The target is a VapC family toxin of a type II toxin-antitoxin system from Brevundimonas sp.

Target sequence: MSTIILDSNVLLWWMAGEDRLLRTGWIERIDTQPGMSLSVVSPWELWVRVGTGKLVLPPAFDRVLAEARFDLLPISVADGRRAGLLPLLHKDPFDRMIIAQALNRDATVVTGDKDFAQYGVRTILV

Starting binder: MELTERQNEFVDALVERRVNGEKIPPDEFVRMVMEPLRSDSIGGRPLSEDEAARLFYLAAKEFRERLRRRRAELARQ

Structure prediction before any mutation:
């Protein structure tokens, strides 16, 4: 079974019921099917937004992710190497790590960013 | 665990605001869901972090499901 990784913005859009994600059917799919994956960088990125005052997360956000049954993907040394060596088409280090993790696992990324596909990673554009 | 009647009414109100075109950014969404959960604590005691997270998950999931159904209902009109 192919691994499906949600990028950080898709996670936020899912949480808030954003229409752009709702219209794709992905909110229902995430809410009814277990086994969606997140990179551990996505909670990290979101907590950075909390730290800069741009986002509020519920208490014990890790419990919210567990209730949703997301599989959290750790960062390996190989992930770090690939992320650091990606061509400079995309500068966001969180996105580069998600792309690297997806490439290393032959995973599919659900993302609103059409530029992910430039790296040869399989994408589902939302 | 299930939402109280007041919490269910709040979720329905939030759905109607969204379908009527109100934009609710993610930072406001979390605040708006969490306020009634805190206000509904029994005996006035604070929710534990675990209780708050579980109630937020349930309320947000109900919101997403009811929003989807409400939009489908309106699209048939």
């Amino acid at each position: 079974m192919s691994t499906i990784i949600l990028d950080s913005n898709v996670l936020l859009w899912w949480m808030a019921g954003e229409d752009r994600l709702l219209r794709t059917g992905w909110i229902e799919r995430i809410d009814t099917q277990p086994g969606m994956s997140l990179s551990v960088v996505s909670p990290w990125e979101l907590w950075v937004r909390v730290g800069t005052g741009k986002l509020v997360l519920p208490p014990a956000f890790d419990r919210v992710l567990a209730e949703a049954r997301f599989d959290l993907l750790p960062i390996s040394v190989a992930d770090g190497r690939r992320a650091g060596l990606l061509p400079l088409l995309h500068k966001d280090p969180f996105d580069r790590m998600i792309i690297a993790q997806a490439l290393n696992r032959d995973a599919t990324v659900v993302t609103g960013d059409k530029d992910f596909a430039q790296y040869g990673v399989r994408t589902i554009l939302v | 665990m299930e939402l109280t009647e007041r919490q269910n009414e709040f979720v329905d109100a939030l759905v109607e605001r969204r379908v009527n075109g109100e934009k609710i950014p993610p930072d406001e969404f979390v605040r708006m869901v969490m306020e009634p959960l805190r206000s509904d604590s029994i005996g006035g005691r604070p929710l534990s972090e675990d209780e708050a997270a579980r109630l937020f998950y349930l309320a947000a999931k109900e919101f997403r499901e009811r929003l989807r159904r409400r939009r489908a209902e309106l699209a048939r009109q």

All structures and binding outcomes here are computational predictions, and none has been measured.

## Round 1: positions 23, 53 and 60

Changing binder Lys23 to His, Ala53 to Gly and Ala60 to Ser is predicted to stabilize the complex, and this design becomes the template. His23 hydrogen-bonds to target Glu18, where the loop lysine had no steady partner. Gly53 gives up alanine's packing against target Ala60 and Arg63, while Ser60 only grazes target Met15, as before. The new bond or the extra room could help, but their effects cannot be separated.

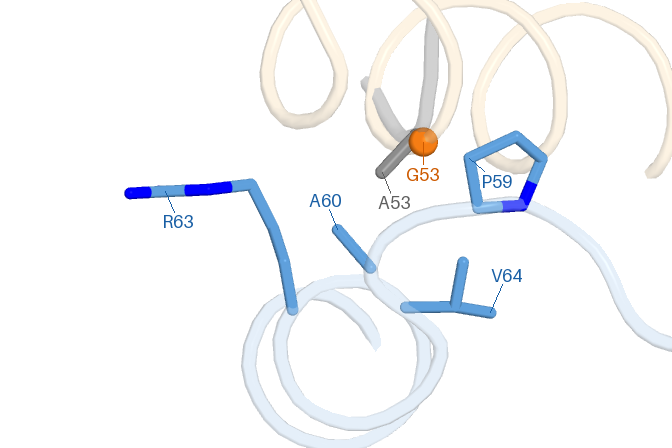
Binder Ala53 to Gly near target Pro59, Ala60, Arg63 and Val64, with the old side chain gray, the new one orange and target residues blue. These views use one predicted model apiece and draw its polar contacts as dashes; some don't hold up in repeat predictions, and the text doesn't count them.

## Round 2: position 68

Arg68 to Ile leaves predicted binding about the same, and the template stays. Isoleucine still rests against target Leu22 and Glu28 but cannot form arginine's salt bridge to Glu28, which suggests that this charge pair is dispensable.

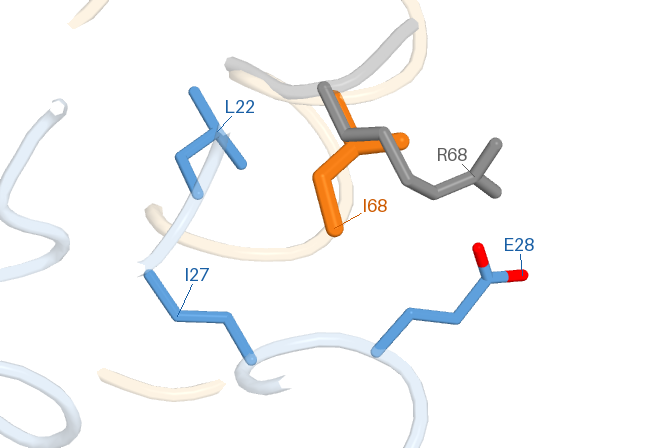
Binder Arg68 to Ile beside target Leu22, Ile27 and Glu28.

## Round 3: positions 29, 31 and 63

Together, Phe29 to Ile, Arg31 to Met and Phe63 to Tyr are computed to be roughly neutral and are not kept. Ile29 holds target Ala16 but loses Met15. Met31 settles against target Leu55 and Val56, and Tyr63 hydrogen-bonds to the backbone of target Ala16. Gains and losses may cancel.

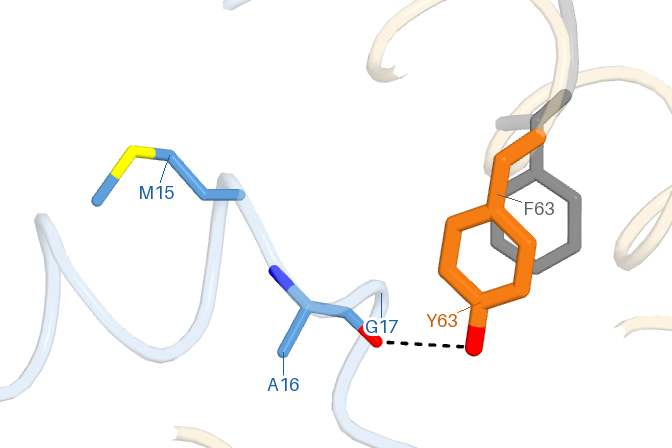
Binder Phe63 to Tyr near target Met15, Ala16 and Gly17.

## Round 4: positions 30, 53 and 56

Val30 to Trp, Gly53 to Leu and Phe56 to Tyr are predicted to destabilize the complex greatly and are dropped. No reliable bound arrangement emerges. In the template, Val30 lies along target residues Val56 to Pro58, and Phe56 meets target Met15, Pro58 and Val64. All three side chains grow, so crowding is plausible, though none can be singled out.

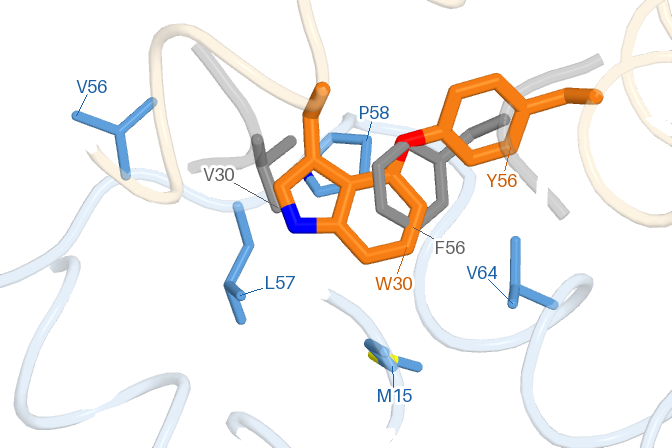
Binder Val30 to Trp and Phe56 to Tyr, with target Met15, Val56, Leu57, Pro58 and Val64.

## Round 5: position 31

With Arg31 to Leu, the binder is predicted to bind more weakly, so arginine stays. Leucine packs against target Val56, which arginine only brushes, while binder Arg68 loses its salt bridge to target Glu28. That bridge seemed dispensable in round 2, so the contacts leave this decline unexplained.

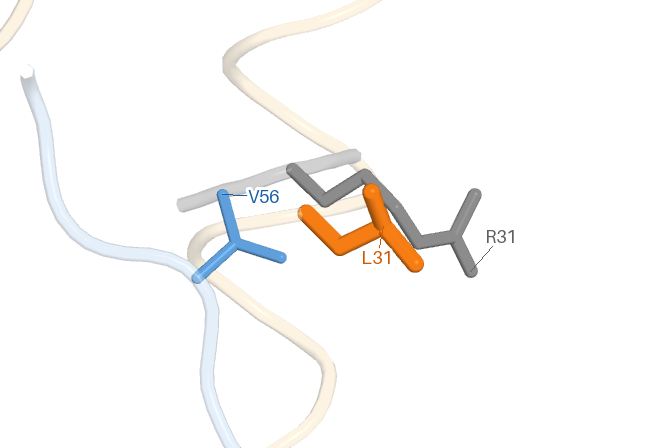
Binder Arg31 to Leu beside target Val56.

## Round 6: position 64

Arg64 to Asn is computed to be highly unfavorable and is discarded. The arginine lies against target Trp14, Gly17 and Ile27, hydrogen-bonds to the Met15 backbone and forms a salt bridge with Asp31. With asparagine, the binder has no dependable placement. This short, neutral side chain probably lacks the reach and charge to tie those residues together.

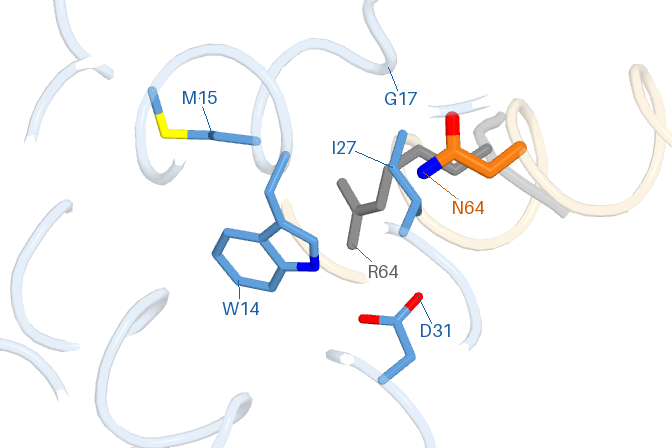
Binder Arg64 to Asn among target Trp14, Met15, Gly17, Ile27 and Asp31.

## Round 7: position 67

Leu67 to Val makes little difference to predicted stability, and leucine is retained. Both side chains touch target Leu22, so a smaller hydrophobic group appears sufficient.

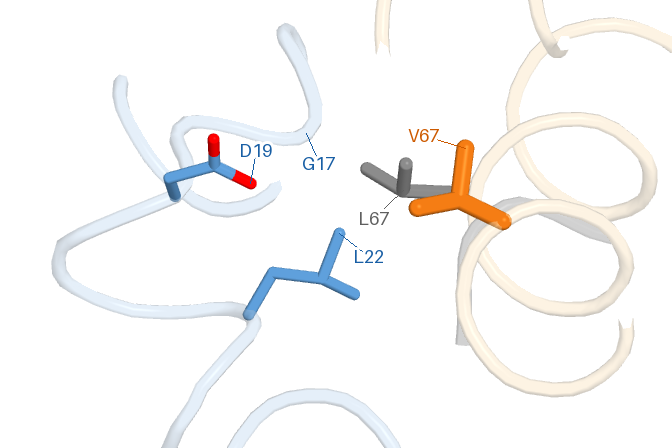
Binder Leu67 to Val near target Gly17, Asp19 and Leu22.

## Round 8: position 56

The substitution Phe56 to Gln is predicted to destabilize the complex severely and is rejected. The phenyl ring covers a nonpolar patch formed by target Met15, Pro58 and Val64, whereas glutamine only skims target Ala60 and Val64. A flexible polar amide is probably a poor match for this surface.

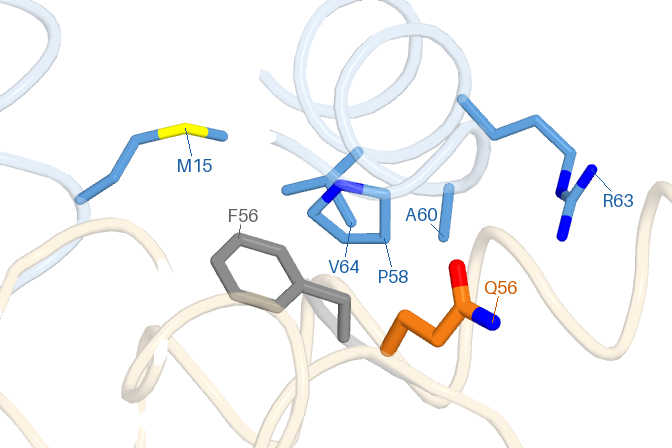
Binder Phe56 to Gln with target Met15, Pro58, Ala60, Arg63 and Val64.

## Round 9: position 27

Asp27 to Tyr is computed to have almost no effect, leaving the template as it is. Tyrosine keeps the contact with target Leu55, and its backbone hydrogen-bonds to that of target Val56. Binder His23 loses its bond to target Glu18, as in round 3, again without a net penalty.

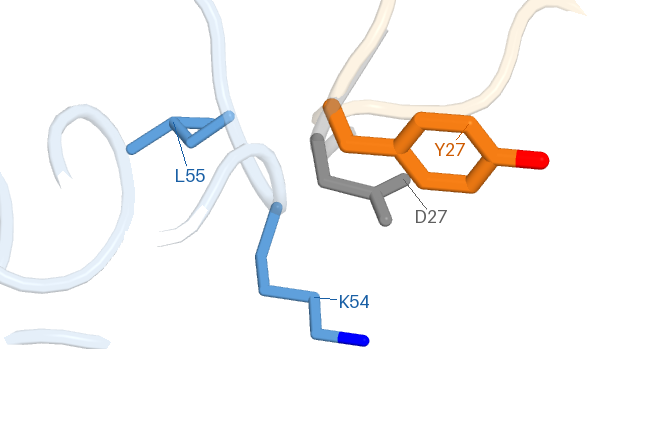
Binder Asp27 to Tyr beside target Lys54 and Leu55.

## Round 10: positions 24, 26 and 57

After Ile24 to Lys, Pro26 to Asp and Tyr57 to Arg, the binder is predicted to bind far more weakly, and the set is dropped. Its position on the target becomes uncertain. In the template, Ile24 grazes target Glu18, Pro26 rests on target Ala16 and Glu18, and Tyr57 meets target Glu67 and Ala68. Each becomes charged, and Asp26 might repel Glu18, but the cause is not isolated.

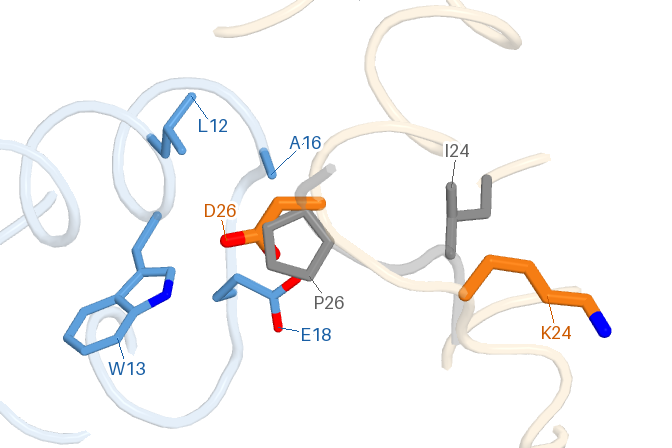
Binder Pro26 to Asp and Ile24 to Lys near target Leu12, Trp13, Ala16 and Glu18.

## Round 11: position 30

Val30 to Leu is computed to be unfavorable, so valine stays. Leucine leaves target Val56, Leu57 and Pro58 for Met15 and Leu55. Binder Met34 takes over the vacated stretch, and binder Phe56 loses target Met15. Together with round 4, this suggests limited room at position 30.

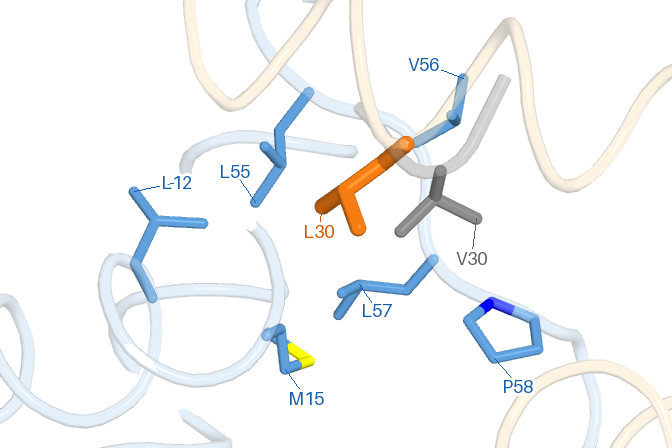
Binder Val30 to Leu with target Met15, Leu55, Val56, Leu57 and Pro58.

## Round 12: position 49

Reversing a charge with Glu49 to Lys is predicted to destabilize the complex, and the substitution is not kept. Glutamate lightly touches target Pro59 and Ala60, and lysine only Ala60. Such faint contacts explain little, although a positive charge may be unwelcome in the region of target Arg63.

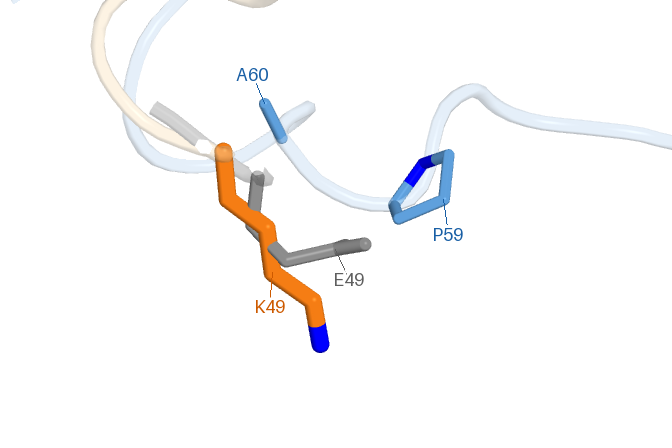
Binder Glu49 to Lys near target Pro59 and Ala60.

## Round 13: positions 50, 53 and 60

Asp50 to Leu, Gly53 to Arg and Ser60 to Gly are computed to be strongly unfavorable together and are discarded. The complex cannot be modelled with confidence. Leucine cannot make Asp50's salt bridge to target Arg63, Arg53 adds bulk and like charge nearby, and Gly60 may loosen the binder's helix. Any of these could contribute.

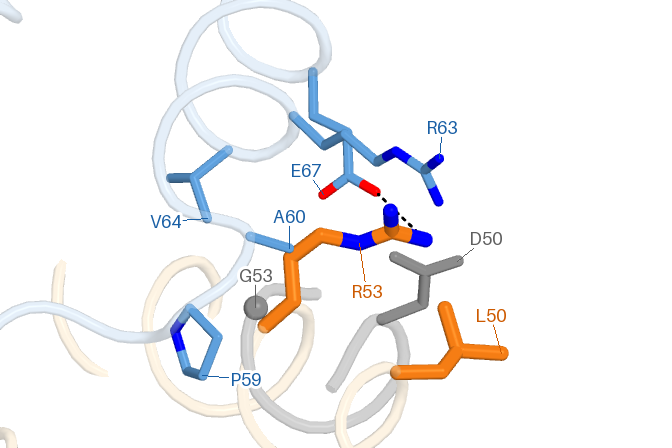
Binder Gly53 to Arg and Asp50 to Leu with target Pro59, Ala60, Arg63, Val64 and Glu67.

## Round 14: position 27

With Asp27 to Glu, the binder is predicted to bind more tightly, giving a new template. Both acids lie against target Leu55, so the contacts show no clear reason. Glutamate generally suits a helix better than aspartate, and it retains a negative charge near target Lys54 that the tyrosine of round 9 lacks.

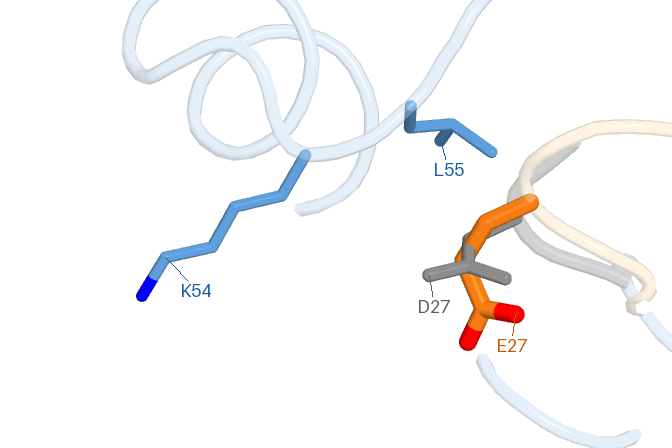
Binder Asp27 to Glu beside target Lys54 and Leu55.

## Round 15: positions 26, 29 and 54

Pro26 to Met, Phe29 to Tyr and Arg54 to Phe are predicted to destabilize the complex markedly, and the template stands. Met26 trades target Glu18 for Met15, Ala16 and Leu55 while keeping Leu12, and Tyr29 adds a hydrogen bond to the target's Met15 backbone. Phe54 removes both a like-charge approach to target Arg63 and a salt bridge to target Glu67. Losing that bridge or the rigid proline may outweigh the added contacts.

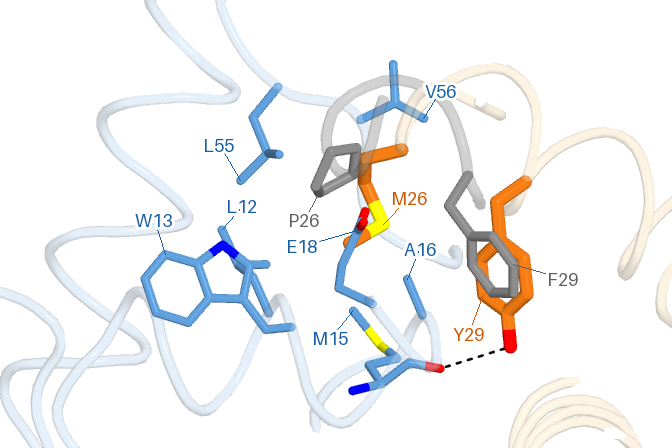
Binder Pro26 to Met and Phe29 to Tyr near target Leu12, Met15, Ala16, Glu18 and Leu55.

## Round 16: positions 27, 64 and 68

The combination of Glu27 to Asp, Arg64 to Gly and Arg68 to Lys is computed to be very unfavorable and is rejected. No credible pose remains. It undoes round 14 and shortens the side chain that pairs with target Glu28. Given round 6, however, the likeliest cause is losing Arg64's hold on target Trp14, Met15 and Asp31.

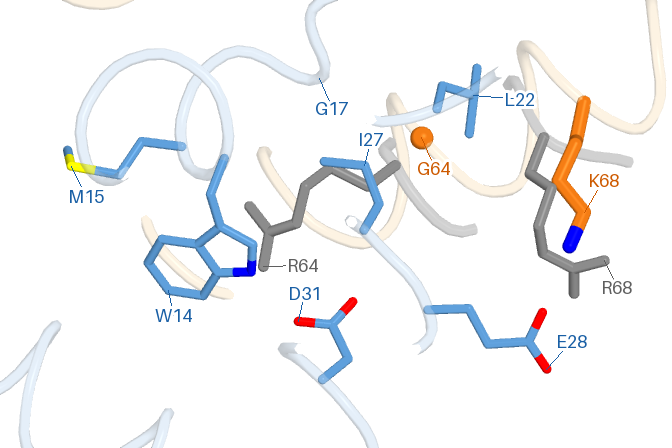
Binder Arg64 to Gly and Arg68 to Lys with target Trp14, Met15, Leu22, Glu28 and Asp31.

## Round 17: positions 27, 54 and 57

Glu27 to Asp, Arg54 to Lys and Tyr57 to Phe yield a binder predicted to bind more weakly, which is set aside. Asp27 barely reaches target Leu55, and Lys54 meets target Val64 without arginine's salt bridge to Glu67. Phe57 gives up tyrosine's bond to the target's Glu67 backbone and shifts onto Trp14, Met15, Phe61, Val64 and Leu65. Since the reversal at position 27 could account for the decline, the other substitutions remain hard to judge.

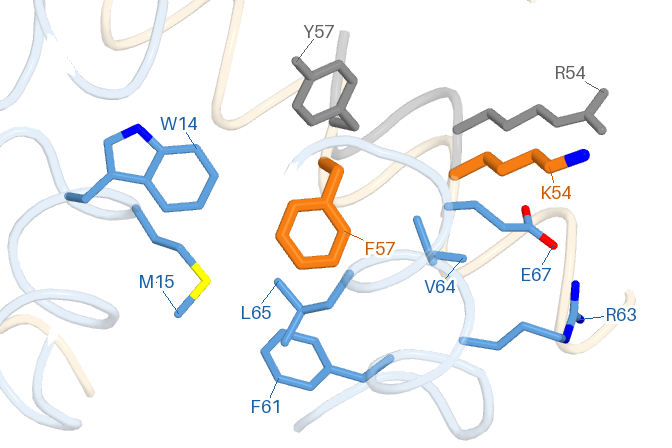
Binder Tyr57 to Phe and Arg54 to Lys with target Trp14, Met15, Phe61, Val64, Leu65 and Glu67.

## Round 18: positions 30, 52 and 71

Val30 to Ser, Ala52 to Gln and Arg71 to Leu are predicted to stabilize the complex, and all enter the template. Ser30 replaces valine's packing with a hydrogen bond to the backbone of target Val56, and binder Arg31 and Met34 now rest against that residue. Gln52 touches target Pro59 more lightly than alanine does. Leu71 keeps target Leu22 but gives up a salt bridge to Asp19. A small side chain at position 30 fits the earlier results, though the gain belongs to the set.

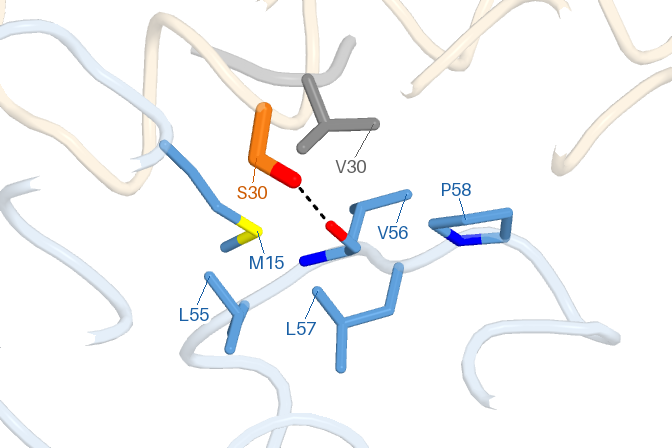
Binder Val30 to Ser with target Met15, Leu55, Val56, Leu57 and Pro58.

## Round 19: positions 10, 65 and 69

Phe10 to Leu, Glu65 to Leu and Arg69 to Ala leave the computed binding essentially unchanged and are not adopted. None of these positions contacts the target steadily, before or after.

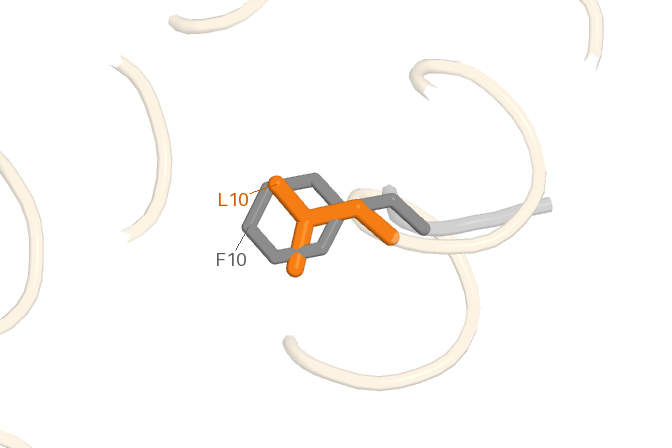
Binder Phe10 to Leu, with no target residue close enough to be drawn.

## The resulting design

The best design is the template from round 18, carrying His23, Glu27, Ser30, Gln52, Gly53, Ser60 and Leu71. It is predicted to bind far more tightly than the starting binder, with a confidently modelled interface.

Final binder: MELTERQNEFVDALVERRVNGEHIPPEEFSRMVMEPLRSDSIGGRPLSEDEQGRLFYLASKEFRERLRRRLAELARQ

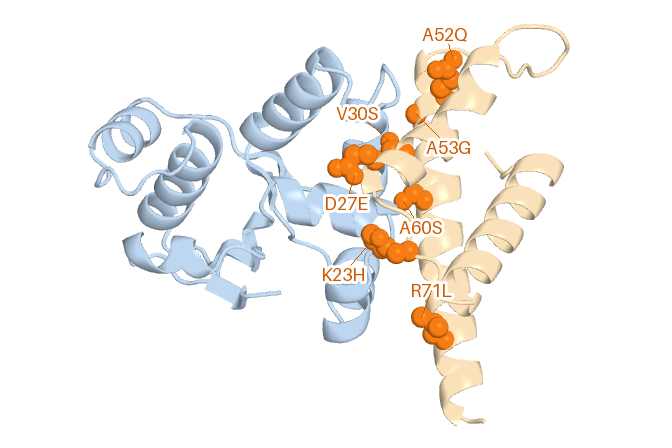
The final complex, with the target pale blue, the binder pale orange and side chains that differ from the start as orange spheres.

## What the predictions favor

The clearest requirements lie on the binder's third helix. The predictions favor a long, positive Arg64 reaching across target Trp14 and Ile27 to Asp31, and a nonpolar Phe56 against target Pro58. Asparagine at 64 and glutamine at 56 each carry a large predicted cost. Near target Leu22, positions 67, 68 and 71 accept aliphatic side chains.

On the second helix, the predictions prefer Glu27 beside target Leu55, Arg31 over leucine, and a small residue at 30, where serine can bond to the target's Val56 backbone. Pro26, Asp50, Tyr57 and a small residue at 53 are sensible to keep, though the evidence comes only from combined substitutions.

Avoid bulk at position 30 and probably 53, and lysine at 49. Added contacts alone are a poor guide, since several variants gain packing or hydrogen bonds yet are predicted to bind no more tightly.